Mutating a nanobody against a HigA family antidote protein

The target is an addiction module antidote protein of the HigA family, from the Terrabacteria group.

Target sequence, possibly a single domain: MNIMANIRRFHPGMYIKETLEAMEMTAREFSARTGIYERTLSAIINGNEDITFDIAYKLSLYFYNSVNYWTNLQNQYNLYTYEIESEKEL

Starting nanobody, numbered sequentially along the chain: QVKLEESGGGLVQAGGSLRLSCAASGSIDIINVMGWFRQAPGKEREFVADILIGTGSTYYADSVKGRFTIYRDNYKNTVYLQMNSLKPEDTAVYYCNAFVFDTIKLYWGQGTQVTVSS

Computed backbone of the complex, before any changes:
């Protein structure tokens, strides 16, 4: 992992997009390998859908990491968004 | 850092077999995926096969299914590509690669030439 990255202010889909670009893998190819539907993967990458437990599980099998890694990325983004919406101007 | 060294390429007659090896060194415990791509002259680099280091799960391009087998050694630091029933269209430079998820970094070997004569 890039230990300097704190990406909670970005939707987790941006992290997935950057990962696929670094792997030189298309969303279609990744869909075939993970069983995540291409439409769902595209929606997550574009920030239009959350990483659910089902998606986190499939990602964890591919990357051999924990389901919590992925759900925590989503939770950190959700908390960040809540903090921004809750901040008072003035 | 990860370094990859391919070996095992060469000239073989159609119908023959070769085994490619890709030895990984450096920070090998963090490698998540290793695989093989190939590039024929005048063509784009194409996927051949990969293996998930943690689970051993494999995936193949349709053009090589049933003929090629990717596997790893017990220490997960060397990946092999067994290529059987070789065809002239398999002629290409074969590149090993390795992906490290923790750093989002893809590493490539130097390539090894496979030439299949008819």
């Amino acid at each position: 992992m890039n230990i300097m990255a704190n990406i909670r202010r970005f939707h987790p889909g941006m992290y997935i997009k950057e990962t696929l670009e670094a792997m030189e893998m298309t969303a279609r190819e990744f869909s075939a390998r993970t069983g995540i539907y291409e439409r769902t993967l595209s929606a997550i990458i574009n920030g239009n859908e959350d990483i659910t437990f089902d998606i986190a599980y499939k990602l964890s099998l591919y990357f051999y990491n924990s389901v919590n890694y992925w759900t925590n990325l989503q939770n950190q983004y959700n908390l960040y968004t809540y903090e921004i919406e809750s901040e008072k101007e003035l | 850092q990860v370094k990859l060294e391919e070996s095992g390429g060469g000239l073989v007659q159609a119908g023959g077999s070769l085994r490619l090896s890709c030895a990984a060194s450096g920070s090998i415990d963090i490698i998540n995926v290793m695989g093989w791509f190939r590039q024929a002259p005048g063509k784009e680099r194409e996927f051949v096969a990969d293996i998930l280091i943690g689970t051993g799960s494999t995936y193949y391009a349709d053009s090589v299914k049933g003929r090629f087998t990717i596997y790893r050694d017990n220490y997960k630091n060397t990946v092999y590509l067994q290529m059987n029933s070789l065809k002239p269209e398999d002629t290409a430079v074969y590149y090993c690669n390795a992906f490290v998820f923790d750093t989002i970094k893809l590493y490539w070997g130097q390539g090894t030439q496979v030439t299949v004569s008819s």

All structures and outcomes here come from computer predictions of the binding interface, not from measurements.

What does p.Phe101Asp do, given that the binder's Phe101, in CDR3, lies against target Tyr15, Thr19, Phe63, Tyr69 and Trp70? Predicted binding is much weaker, and no reliable complex emerges. Burying a charge in this largely aromatic patch is probably costly.

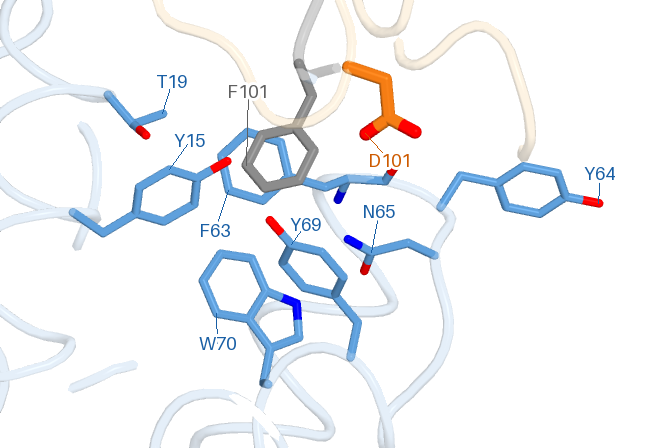
Mutation p.Phe101Asp on the earlier pose, old side chain gray and new orange, with target residues including Tyr15, Phe63 and Trp70 in blue. Dashes in these pictures mark polar contacts in a single prediction; the discussion ignores those that don't recur across predictions.

The binder's Leu106, also in CDR3, rests on target Met23 and Glu24; how does p.Leu106Tyr fare? It greatly weakens predicted binding. The nanobody's placement becomes uncertain, perhaps because a rigid ring fits poorly where leucine sat.

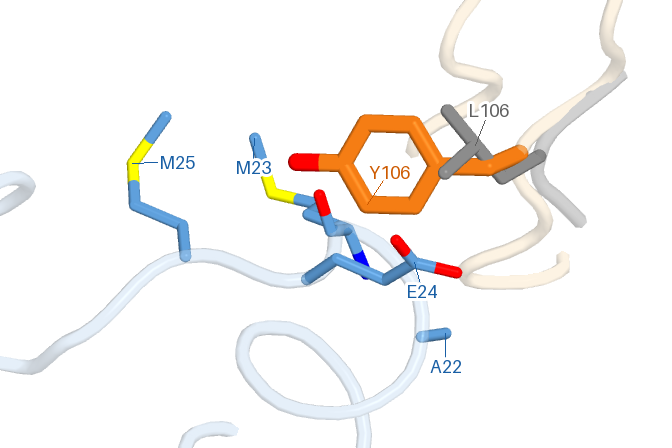
Mutation p.Leu106Tyr on the earlier pose, beside target Met23 and Glu24.

What follows from p.Phe99Thr, at a CDR3 position touching target Thr19, Ala22 and Met23? Predicted binding falls sharply, leaving no dependable contacts. Threonine is probably too short and polar to cover this helix surface.

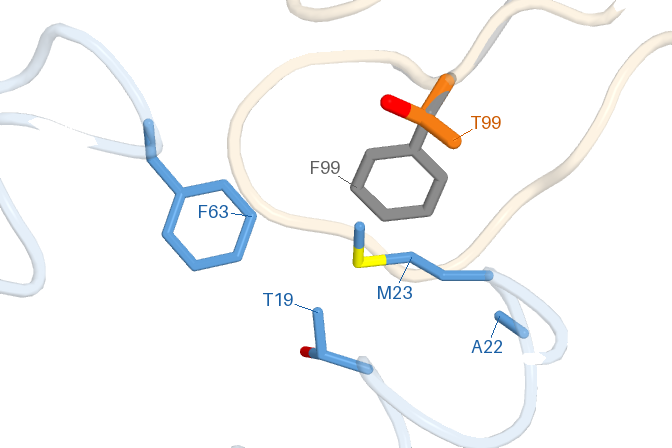
Mutation p.Phe99Thr on the earlier pose, with target Thr19, Ala22 and Met23.

In CDR2, the binder's Asp50 forms a salt bridge with target Arg33; what happens with p.Asp50Asn? Modelled binding is far weaker, with no settled pose. Asparagine is similar in size but neutral, which suggests that the charge matters.

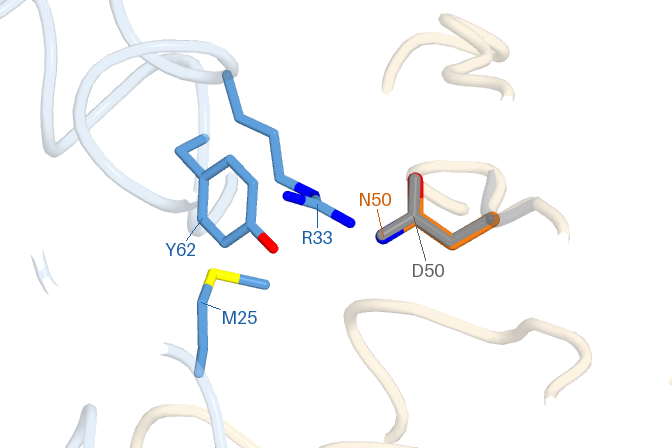
Mutation p.Asp50Asn on the earlier pose, near target Arg33.

How does p.Leu106Phe compare with the leucine that meets target Met23 and Glu24? It is predicted to bind much more weakly and cannot be placed reliably. Phenylalanine lacks tyrosine's hydroxyl, so the ring itself is the likely problem in both trials.

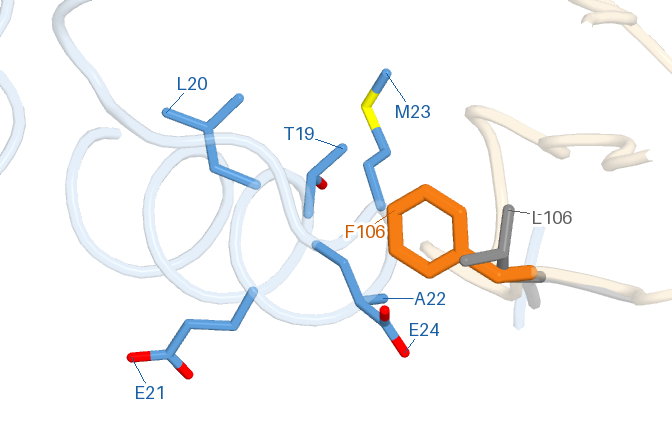
Mutation p.Leu106Phe on the earlier pose, with target Ala22, Met23 and Glu24.

What about p.Gly54Arg and p.Tyr59Ser in CDR2, together with p.Asp102Glu and p.Ile104Val in CDR3? Beforehand, Gly54 grazes target Tyr64, Tyr59 lies against target Arg33, Asp102 has no steady partner, and Ile104 meets target Tyr15. Predicted binding becomes far weaker, without a trustworthy pose. Losing the Tyr59 ring may contribute, but this trial cannot separate the mutations.

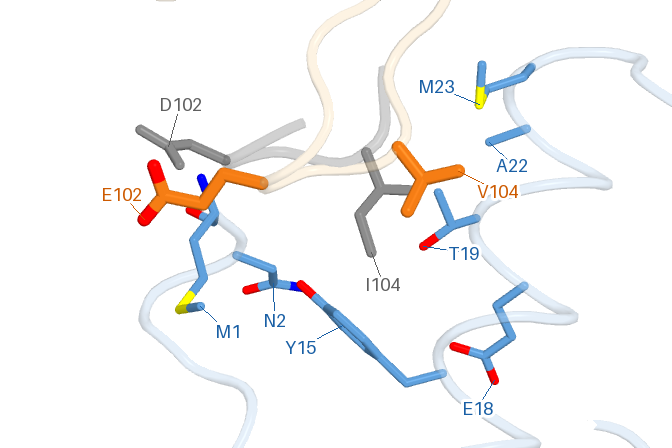
Mutations p.Ile104Val and p.Asp102Glu on the earlier pose, with target Tyr15, Glu18 and Thr19.

What comes of combining p.Asn32Leu and p.Val33Ile in CDR1 with p.Leu52Trp and p.Gly54Met in CDR2? The binder's Asn32 hydrogen bonds to the backbone of target Phe63, Val33 and Leu52 touch target Tyr62, and Gly54 brushes target Tyr64. The result is much weaker predicted binding and no clear pose. A lost hydrogen bond and crowding by larger side chains are both plausible causes.

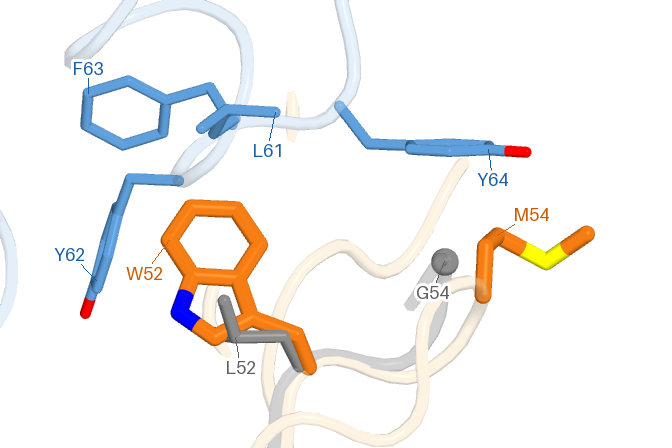
Mutations p.Leu52Trp and p.Gly54Met on the earlier pose, near target Tyr62 and Tyr64.

What does p.Phe101Tyr do, adding a hydroxyl to the ring that sits among target Tyr15, Thr19, Phe63, Tyr69 and Trp70? Predicted binding is stronger, making this the best design so far. Tyr101 keeps the contact with target Phe63 and forms a backbone hydrogen bond with target Tyr15. Elsewhere, framework Phe37 reaches target Glu24 and binder Ile104 reaches target Glu18, while the binder's Asn32, Val33 and Leu106 lose their hold on target Phe63, Tyr62 and Met23, respectively. The gain may therefore reflect a resettling of the whole interface.

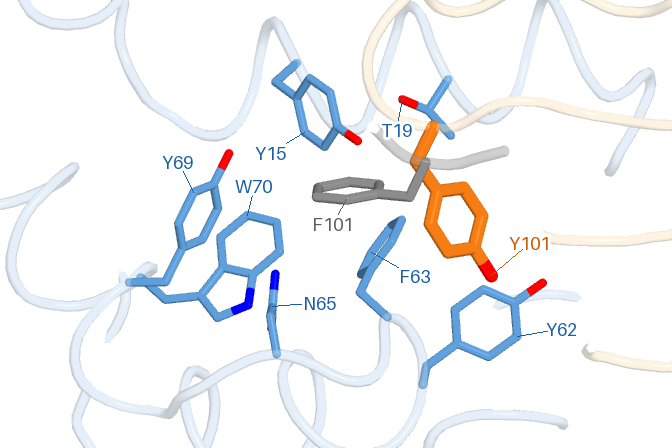
Mutation p.Phe101Tyr among target Tyr15, Phe63, Tyr69 and Trp70.

With Tyr101 carried forward, what is the effect of p.Thr55Asn, where CDR2 touches target Tyr64? Predicted binding drops steeply, and the pose is unreliable. The more polar amide may sit badly by the ring, though the contacts do not establish this.

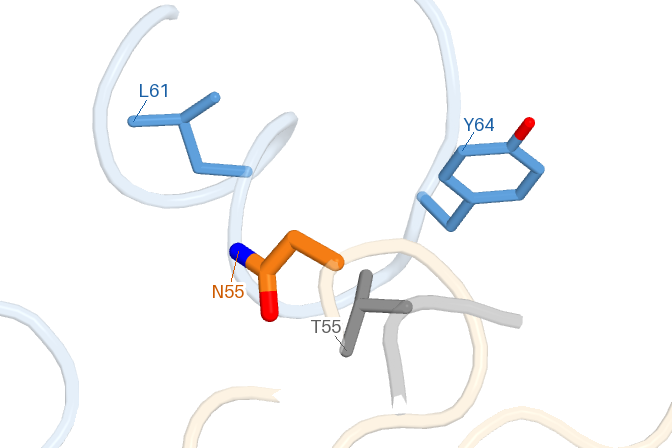
Mutation p.Thr55Asn beside target Leu61 and Tyr64.

How do p.Val33Tyr, p.Gly54Arg, p.Tyr101Ile and p.Ile104Arg behave together? The binder's Val33 and Gly54 only skim target Met23 and Tyr64, respectively, while Tyr101 engages target Tyr15 and Phe63, and Ile104 lies on target Tyr15 and Glu18. Modelled binding is far weaker, with no credible placement. Added bulk and charge could be responsible, but no single mutation can be blamed.

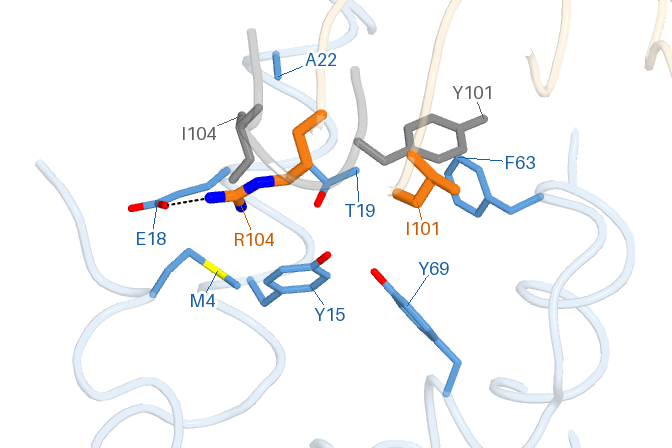
Mutations p.Ile104Arg and p.Tyr101Ile with target Tyr15, Glu18 and Phe63.

The binder's Asp102 makes only glancing contact with target Met4; what does p.Asp102Val do? It leaves predicted binding much weaker and the pose unresolved. So faint a contact does not explain the loss; an effect on the shape of CDR3 is one possibility.

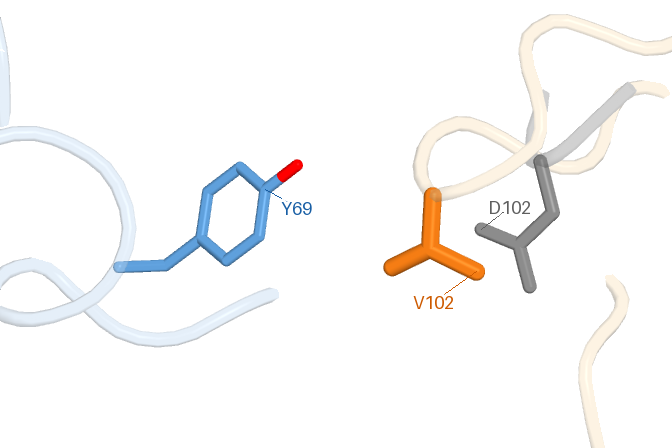
Mutation p.Asp102Val, shown with target Tyr69.

What happens with p.Leu106Gly, now that the leucine only grazes target Ala22 and Glu24? Predicted binding is weaker. Glycine makes no steady contact, and binder Phe37 loses target Glu24, although Tyr101 gains target Tyr62. A side chain at position 106 may help support this part of the interface.

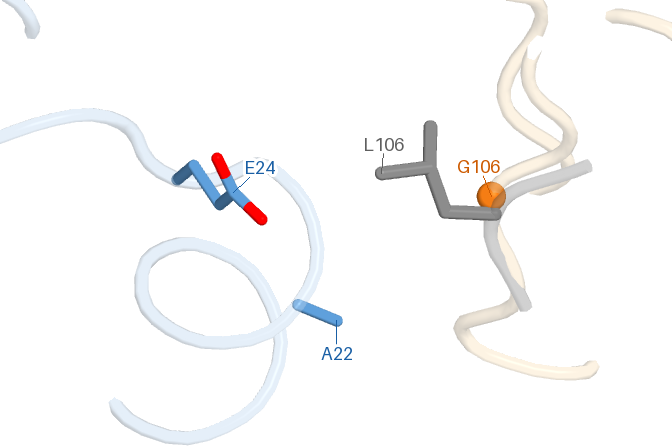
Mutation p.Leu106Gly near target Ala22 and Glu24.

The binder's Phe99 still covers target Thr19, Ala22 and Met23; how does p.Phe99Asn fare? Far weaker binding is predicted, with no dependable complex. As with threonine, a small polar residue probably cannot replace the broad hydrophobic ring.

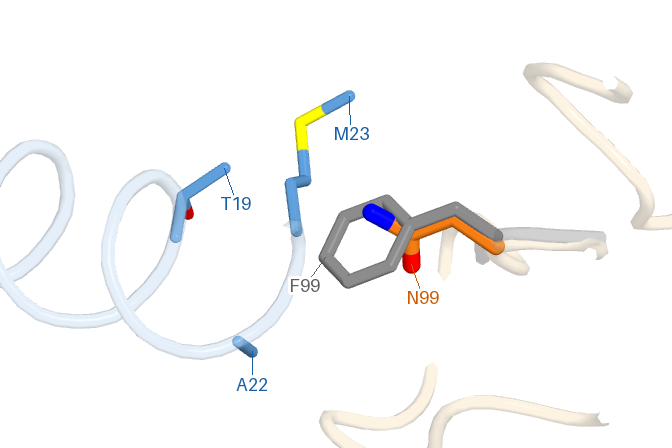
Mutation p.Phe99Asn on the earlier pose, facing target Thr19, Ala22 and Met23.

What does p.Tyr59Gln do to a design whose Tyr59 leans on target Arg33? Predicted binding weakens greatly, and the nanobody has no clear placement. An aromatic face can lie along an arginine, which flexible glutamine probably does less well.

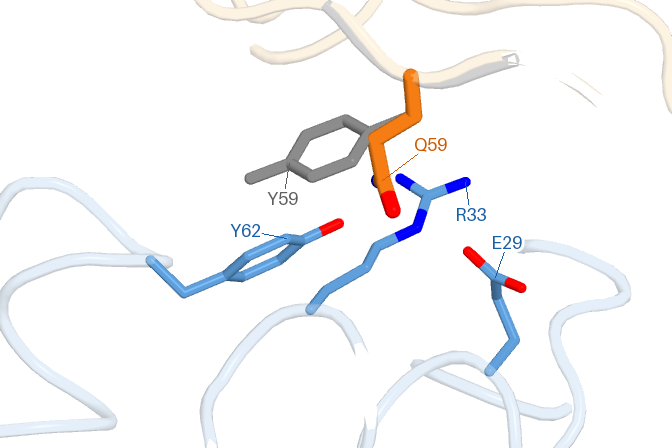
Mutation p.Tyr59Gln on the earlier pose, with target Glu29, Arg33 and Tyr62.

What results from p.Asp50Glu, p.Gly54Leu, p.Tyr101Lys and p.Asp102Met in one trial? The binder's Asp50 pairs with target Arg33, Tyr101 engages target Tyr15 and Phe63, and Gly54 and Asp102 brush target Tyr64 and Met4, respectively. Predicted binding is much weaker, and new contacts cannot be assigned. Lysine in the aromatic patch and the loss of Asp102 are both suspects, though neither is isolated here.

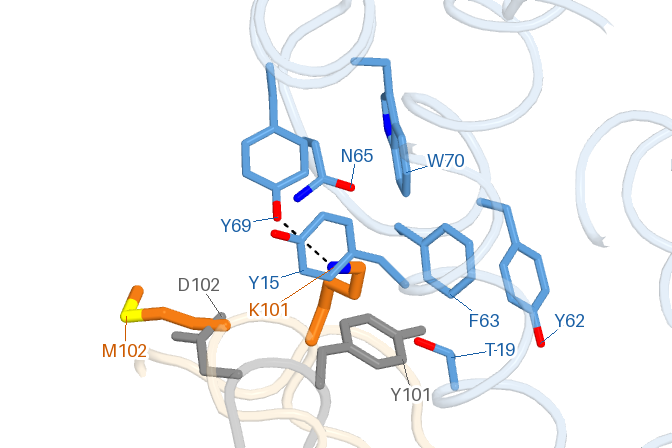
Mutations p.Tyr101Lys and p.Asp102Met with target Tyr15, Phe63 and Tyr69.

How does p.Tyr59Val fare, replacing the ring beside target Arg33 with a small hydrophobic group? There is a large loss of predicted binding and no reliable pose. Taken with glutamine, this suggests that the position needs the ring's reach and flat shape.

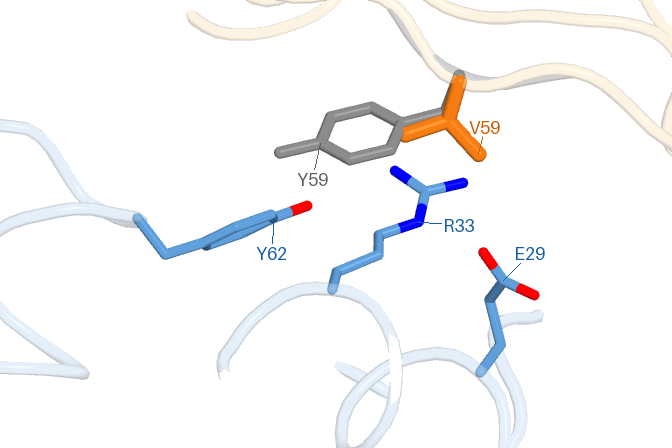
Mutation p.Tyr59Val on the earlier pose, near target Arg33 and Tyr62.

What about p.Gly54Tyr, at the CDR2 glycine that only skims target Tyr64? Predicted binding strengthens, and this becomes the best design so far. Tyr54 lies against target Tyr64, and binder Tyr59 gains contact with target Tyr62. The new ring probably covers surface that glycine left exposed.

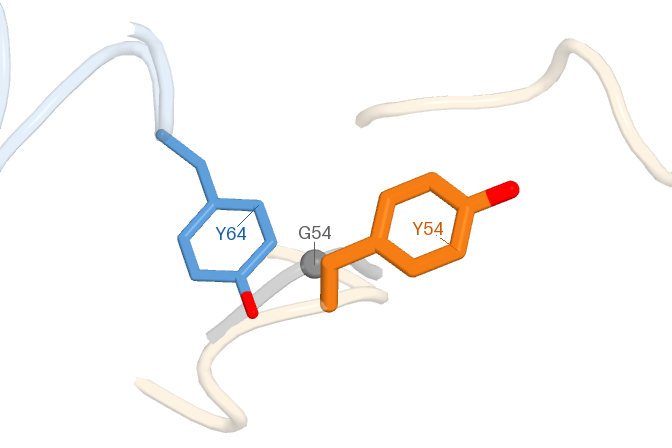
Mutation p.Gly54Tyr beside target Tyr64.

With Tyr54 and Tyr101 carried forward, what do p.Tyr54Phe, p.Thr55Ser, p.Tyr101Ile and p.Leu106Lys do together? At this stage Tyr54 and Thr55 touch target Tyr64, Tyr101 rests on target Phe63, and Leu106 grazes target Ala22. Predicted binding is stronger, and all four mutations are kept.

Phe54 stays against target Tyr64, while Ser55 has no steady partner. Ile101 nestles among target Thr19, Phe63, Tyr69 and Trp70, with a backbone hydrogen bond to Tyr69. Lys106 lies along target Met23, hydrogen bonds to the backbone of target Ala22 and Met23, and forms a salt bridge with target Glu24. The binder's Asn32 regains its bond to the backbone of target Phe63, Phe99 also reaches that residue, and Ile104 meets target Thr19, while Val33 loses target Met23.

Lysine plausibly suits this helix end, where backbone carbonyls and a glutamate can receive its positive charge, and isoleucine appears to fit the hydrophobic patch. Neither earns the credit alone, since the mutations came together and Ile101 also appeared in a combination predicted to bind far more weakly.

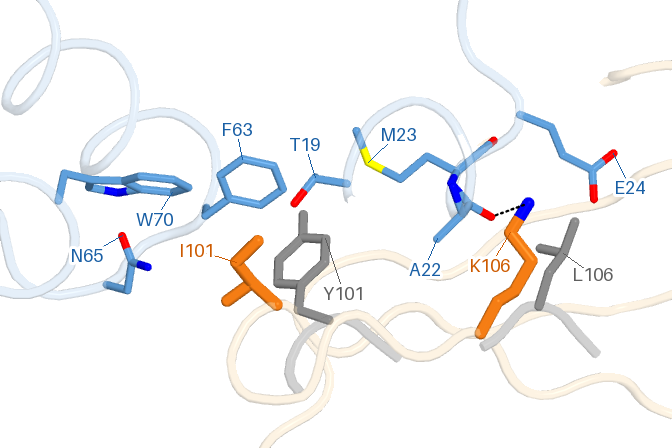
Mutations p.Tyr101Ile and p.Leu106Lys with target Ala22, Met23, Glu24, Phe63 and Trp70.

This is the best design overall. It differs from the start by p.Gly54Phe, p.Thr55Ser, p.Phe101Ile and p.Leu106Lys, has a confidently modelled interface, and is predicted to bind far more strongly.

Its sequence is: QVKLEESGGGLVQAGGSLRLSCAASGSIDIINVMGWFRQAPGKEREFVADILIFSGSTYYADSVKGRFTIYRDNYKNTVYLQMNSLKPEDTAVYYCNAFVIDTIKKYWGQGTQVTVSS

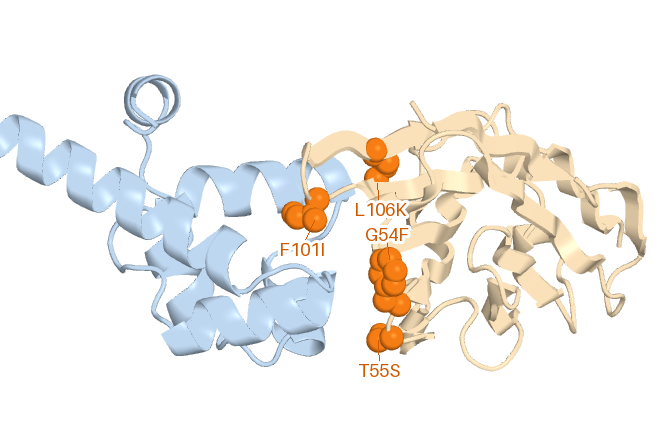
The final complex, target pale blue and binder pale orange, with side chains that differ from the start as orange spheres.

Against this target, the predictions favor a hydrophobic CDR3 surface: Phe99 over target Thr19, Ala22 and Met23, an uncharged, largely nonpolar residue at 101 against target Phe63, and Ile104 alongside. In CDR2 they favor an acidic Asp50 and an aromatic Tyr59 at target Arg33, plus a ring at 54 against target Tyr64. Lysine at 106 appears well matched to target Glu24, which framework Phe37 and Arg45 also engage, while binder Asn32 and Leu52 hold the target's Phe63 backbone and Tyr62. The predictions argue against small polar residues at binder position 99, aspartate at 101, neutralizing Asp50, removing the ring at 59, and either a ring or glycine at 106. They also disfavor Asn55 and Val102, for reasons the contacts leave unclear.